A binder for this site on the Dubiosella head-tail connector protein faces a mixed chemical problem. A target helix displays tryptophan, isoleucine and valine among charged side chains, so nonpolar surface must be covered without stranding the neighboring charges. Every structure and binding outcome described here is computed rather than measured.

Target sequence: MTPDEKYLDLLKSDLQRSGRNDQDEYLQELIEAAKEEIKGYGVKYTDSSDYTSVLVSYASFLFRSRAEMNYDRTMPRHLDRRIKQMIWKQVRDDE

Starting minibinder, 86 residues: SNEERLRKVEQIKREFAEYLRTKPADGEAVLMRLIYRLFKIIEEVTGISPDEAVQPWFDLSEEEAAEKFKKLLEEWEEVVKKLAAQ

From binder helix 2, M32 and Y36 cover the target's I87, W88 and V91, while R37 pairs with target E95. From helix 3, P50, D51, V54 and F58 surround target W88, and D59 pairs with target R81. Each design changes the binder and is compared with the parent sequence, the best one so far, which is replaced only when a design improves on it.

## Design 1

Should E28D+M32V be made, recognition of the target is predicted to deteriorate. Methionine spans target K84, I87, W88 and V91, whereas the shorter valine reaches only I87 and W88. Lost coverage is the likely cause, although the salt bridge from binder R37 also disappears.

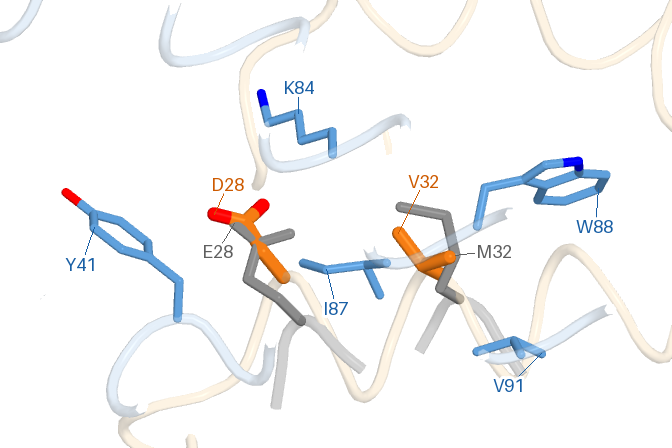
M32V+E28D beside target K84, I87, W88 and V91, with old side chains gray, new ones orange and target residues blue. Dashes in these pictures mark polar contacts in a single prediction; a bond that most other predictions lack is treated as absent in the text.

## Design 2

After R37M+L60H, the binder shows a large loss in predicted affinity. It cannot be placed reliably on the target, so any explanation rests on the old contacts. Methionine cannot replace the salt bridge to target E95, and histidine may disturb the loop whose backbone hydrogen-bonds to target K84.

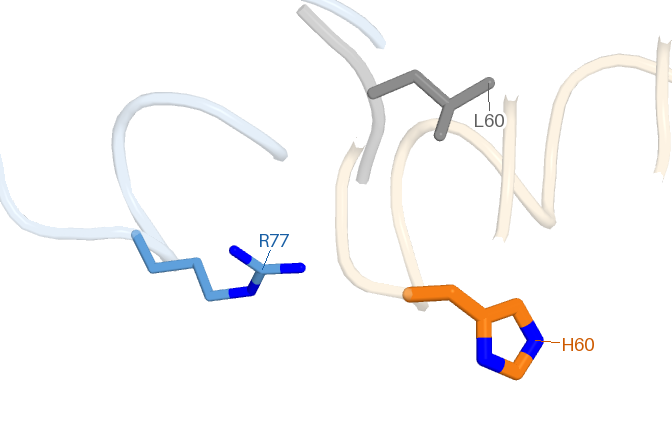
L60H, laid onto the parent's pose, near target R77.

## Design 3

For E28Y+A29Y+D51A, computed binding is about level with the parent sequence. Y28 lies against target K84 and I87, while Y29 meets I87 and V91 and hydrogen-bonds to D94. Alanine gives up the hydrogen bond to target W88 and the salt bridge to R92, so gains and losses may cancel.

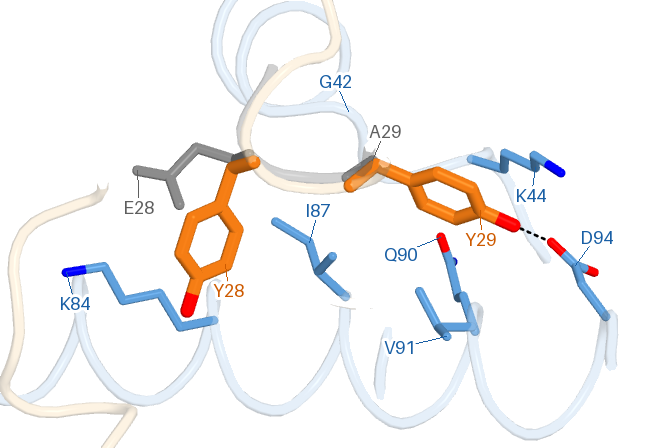
A29Y+E28Y with target K84, I87, V91 and D94.

## Design 4

The E28A+F39I form is predicted to grip the target about as tightly. Before and after, position 28 only grazes target Y41 and I87, and position 39 only brushes W88, so little seems to be at stake.

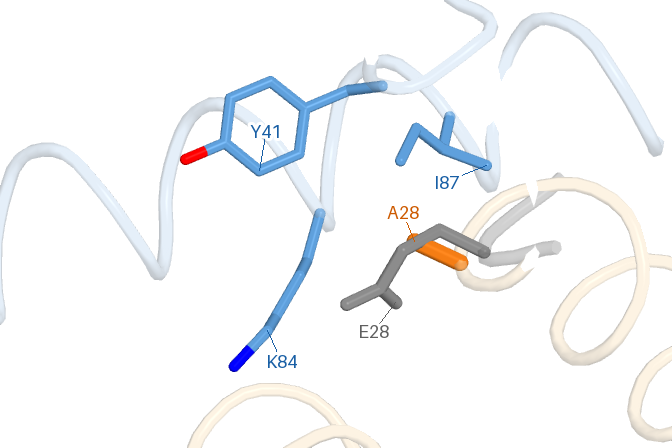
E28A with target Y41, K84 and I87.

## Design 5

With Y36R+D59E+L60A, predicted binding goes down sharply, and no dependable complex emerges. The tyrosine ring normally rests on target W88, V91, R92 and E95. Arginine would remove that aromatic face and bring positive charge near R92, though the other changes may contribute.

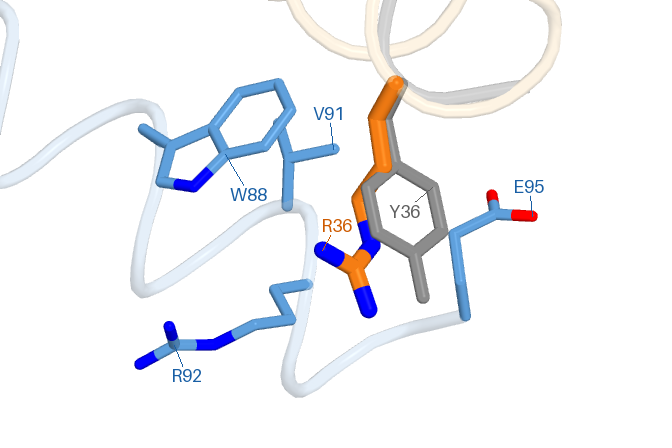
Y36R, laid onto the parent's pose, with target W88, V91, R92 and E95.

## Design 6

Should Y36A+F58Y be made, modelled recognition deteriorates greatly, leaving the binder's placement uncertain. Alanine removes one ring from target W88, and tyrosine adds a hydroxyl where F58 fits among target R81, K84, Q85 and W88. Either could be costly.

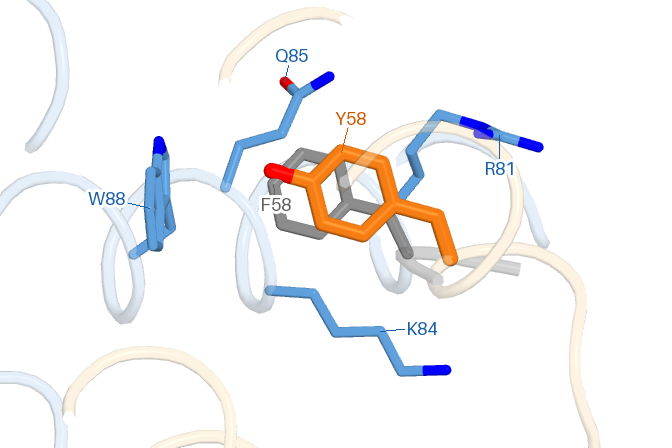
F58Y with target R81, K84, Q85 and W88.

## Design 7

After Y36W+F58Q+D59W, expected affinity falls far below that of the parent sequence. No trustworthy structure results, but glutamine would put a polar amide into the nonpolar contact with target W88, and W59 cannot form the salt bridge to target R81.

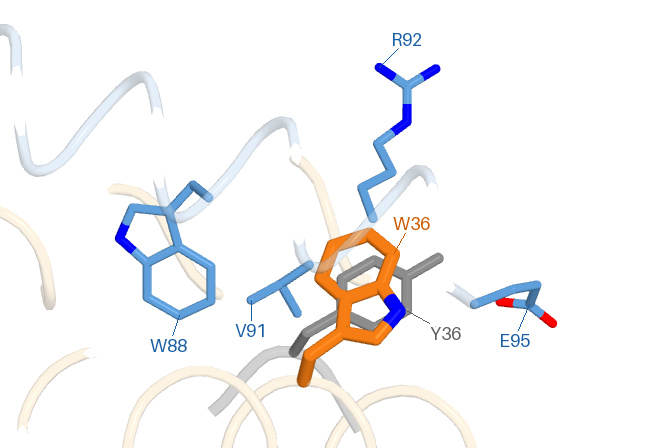
Y36W with target W88, V91, R92 and E95.

## Design 8

For A29V+F39L, the computed result is a gain in binding. Valine keeps the contact with target G42 and adds I87, while leucine settles against W88, which phenylalanine only skimmed. Better nonpolar coverage probably explains the gain, and both changes enter the parent sequence.

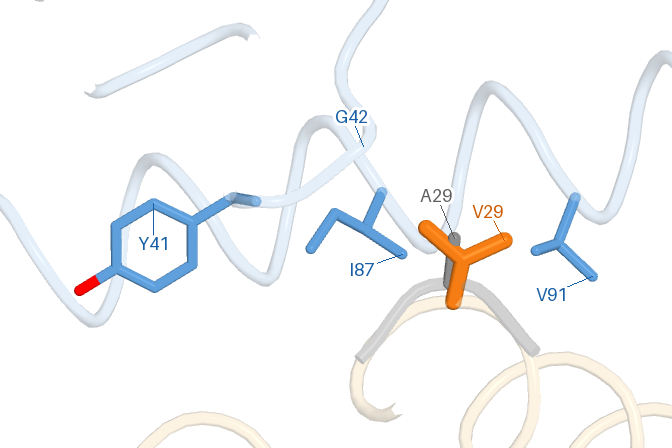
A29V with target Y41, G42, I87 and V91.

## Design 9

The P50W+D51N+Q55E form is predicted to grip far less tightly, with no well-defined bound arrangement. Tryptophan may be too bulky for proline's place against target W88, and neutral asparagine forfeits the salt bridge to R92. Design 3 tolerates losing that bridge, albeit with new contacts elsewhere.

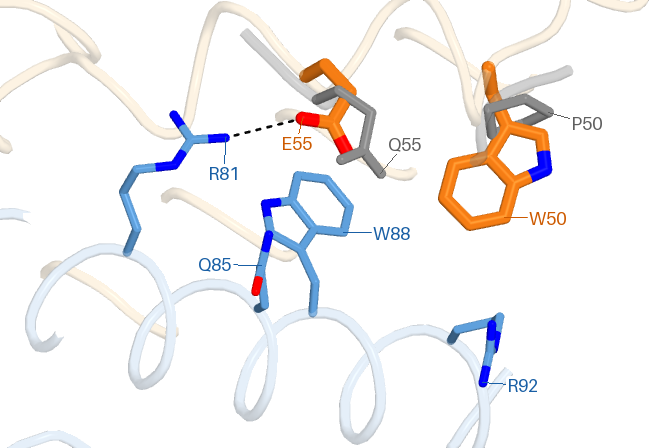
P50W+Q55E with target R81, Q85, W88 and R92.

## Design 10

With Y36V+D51Y+D59Y, modelled binding drops steeply, and the docking is unreliable. Valine offers target W88 and V91 much less surface than tyrosine, while replacing the aspartates deprives target R92 and R81 of their partners. Packing and charge pairing probably suffer together.

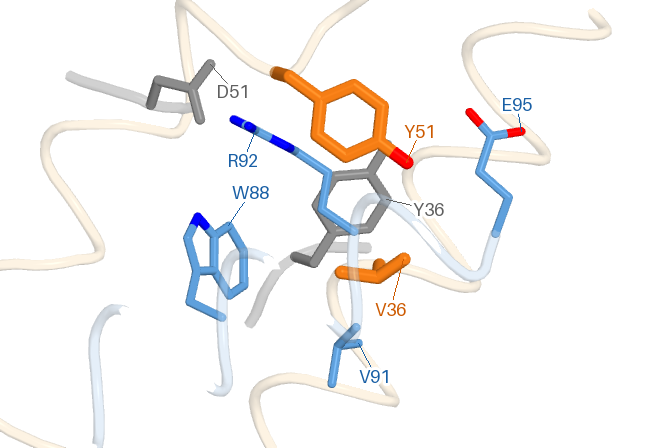
Y36V+D51Y with target W88, V91, R92 and E95.

## Design 11

Should D26G+W76M+A84V be made, recognition is predicted to improve. None of these binder positions, in a loop and helix 4, touches the target consistently, but binder E28 now rests against target Y41. Glycine may let the nearby loop adjust, although the contacts do not establish a cause. All three changes are carried forward.

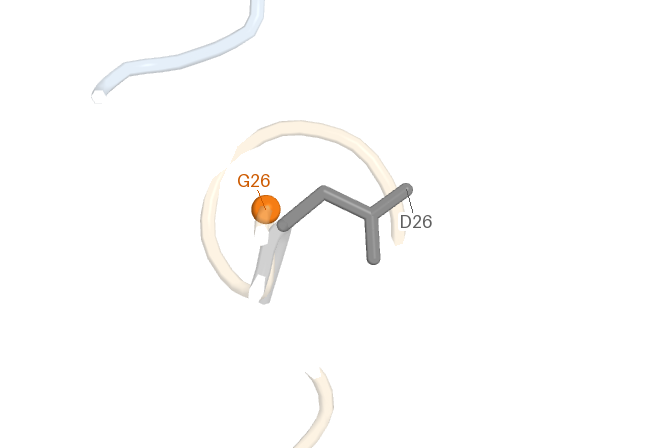
D26G, with no target residue close enough to draw.

## Design 12

After M32A+L39V+L60F, the binder shows a loss in predicted affinity. V39 still meets target W88 and F60 keeps the backbone hydrogen bond to target K84, but A32 scarcely reaches I87, W88 and V91. Binder Q55 also loses its backbone hydrogen bond to target R81. As in design 1, shortening residue 32 is the likeliest cause.

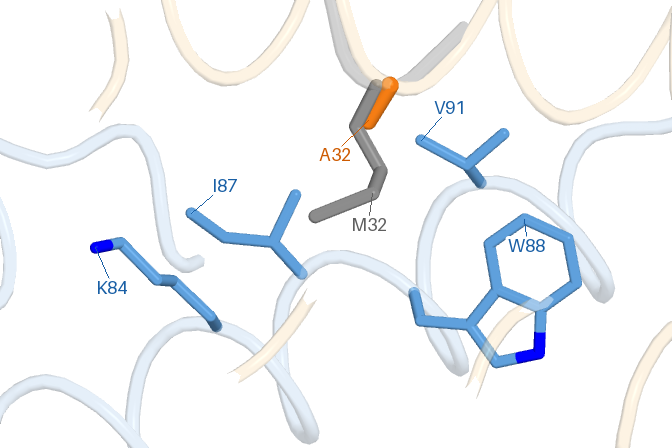
M32A with target K84, I87, W88 and V91.

## Design 13

For E28D+Q55E+F58A, the result is a large loss in computed binding, without a credible complex. Alanine would leave a gap where the phenyl ring meets target W88 and its neighbors, and the shorter D28 might lose target Y41. Q55E, shared with design 9, cannot be excluded.

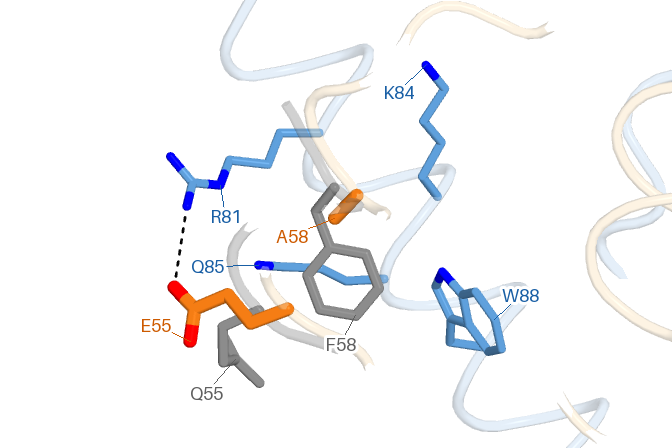
F58A+Q55E with target R81, K84, Q85 and W88.

## Design 14

The Y36W+F58H form is expected to hold the target far less tightly, and its position is unresolved. Both new side chains are aromatic, so a ring alone seems insufficient beside target W88. Histidine is smaller and more polar than phenylalanine, and tryptophan is bulkier than tyrosine.

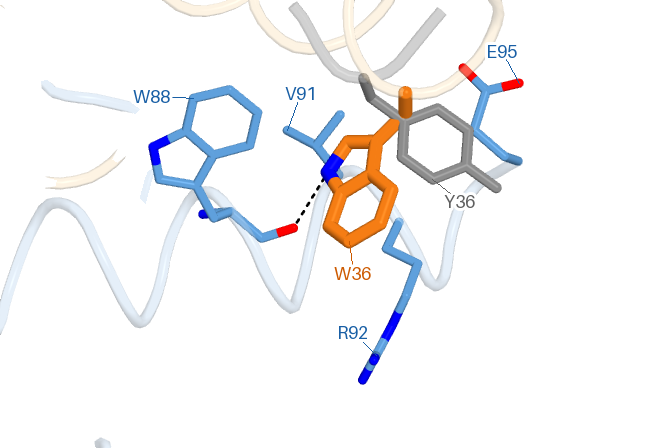
Y36W beside target W88, V91, R92 and E95.

## Design 15

With V29A+I41L+L83K, predicted binding goes up. The restored alanine gives up target I87, but its backbone now hydrogen-bonds to that of target Y41, and binder R33 gains salt bridges to target D94 and E95. Binder L41 and K83 make no lasting target contact. Since the starting A29 lacks this hydrogen bond, the benefit probably depends on the surrounding sequence. All three changes join the parent sequence.

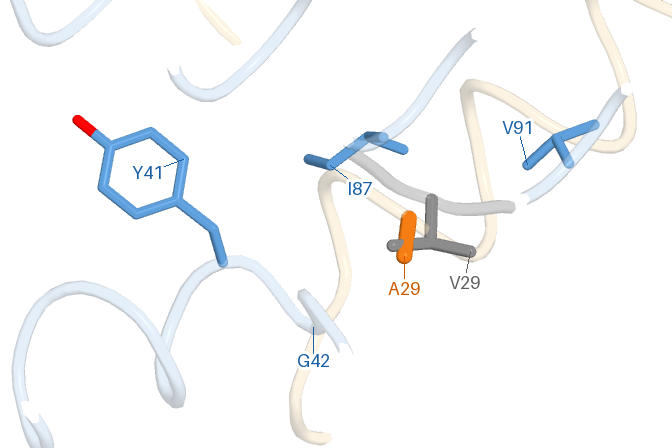
V29A with target Y41, G42, I87 and V91.

## Design 16

Should L41T+P50A+K82V be made, modelled recognition continues essentially unaltered. Alanine sits against target W88 as proline does, suggesting that a small side chain suffices. The other changed positions stay off the interface, and binder M32 loses target V91 without evident net cost.

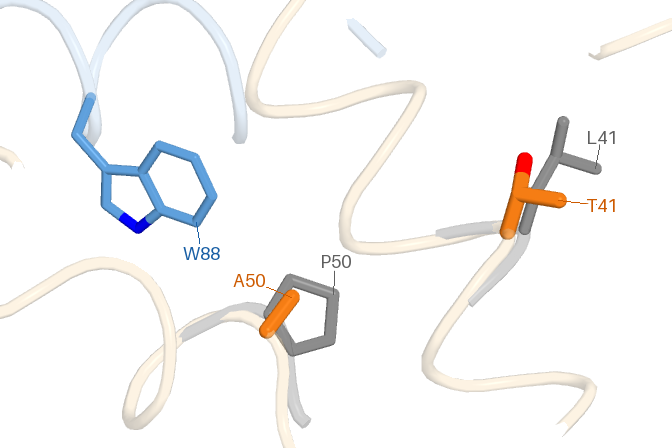
P50A+L41T with target W88.

## Design 17

After L41T+P50A+K83L, predicted affinity is roughly at parity with the parent sequence. Again A50 meets target W88 and M32 slips from target V91. Restoring leucine at binder position 83 makes little apparent difference, which suggests that lysine is not the main source of the gain in design 15.

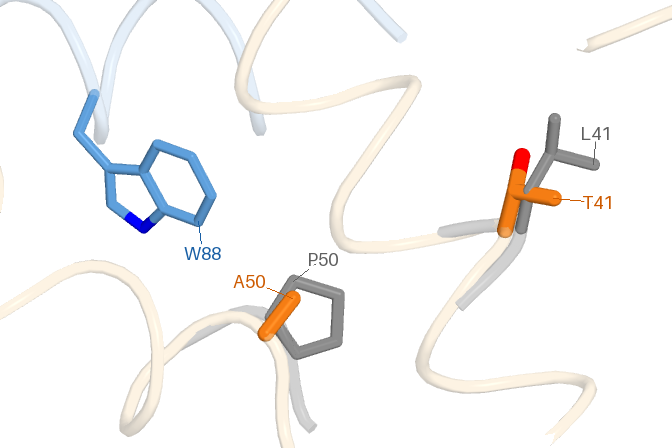
P50A+L41T, shown with target W88.

## Design 18

For G27H+Y36W+R37N, the computed result is a large loss in binding. Tryptophan retains tyrosine's target partners, but N37 loses the salt bridge to target E95, as does binder R33. H27 also lacks glycine's light contact with target G40 and Y41. Lost charge pairing is a plausible cause, though tryptophan may fit poorly despite its contacts.

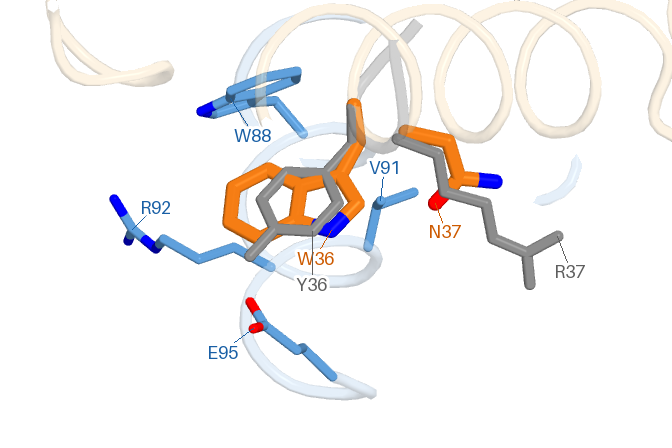
Y36W+R37N with target W88, V91, R92 and E95.

## The resulting binder

Design 15 is the best overall and is predicted to bind far better than the start, from which it differs by D26G+F39L+I41L+W76M+L83K+A84V.

Final sequence: SNEERLRKVEQIKREFAEYLRTKPAGGEAVLMRLIYRLLKLIEEVTGISPDEAVQPWFDLSEEEAAEKFKKLLEEMEEVVKKKVAQ

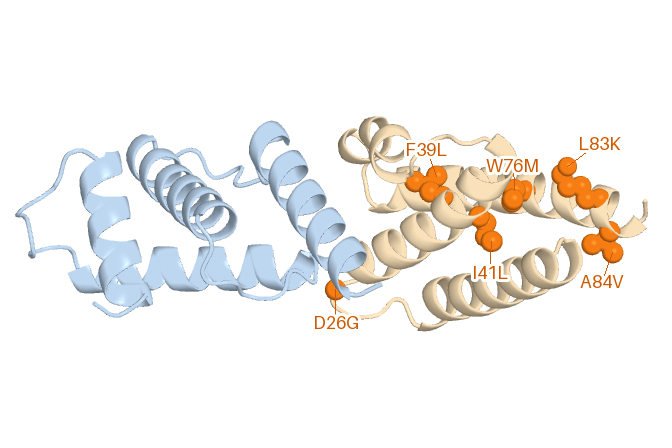
The final complex, with the target pale blue, the binder pale orange and side chains that differ from the start as orange spheres.

The predictions favor a close nonpolar fit around target I87, W88 and V91, supplied by a long methionine at binder position 32, tyrosine at 36, phenylalanine at 58, valine at 54 and a small residue at 50. Around this core they favor complementary charges, with binder R33 and R37 facing target D94 and E95, and binder D51 and D59 facing target R92 and R81. Backbone hydrogen bonds from binder positions 29, 55 and 60 complete the rim.

The predictions discourage shortening M32, replacing Y36 or F58, crowding position 50, or removing salt bridges without compensation, although each warning comes from changes made in combination. Every predicted gain leaves the core intact and adjusts its edges or the scaffold behind it.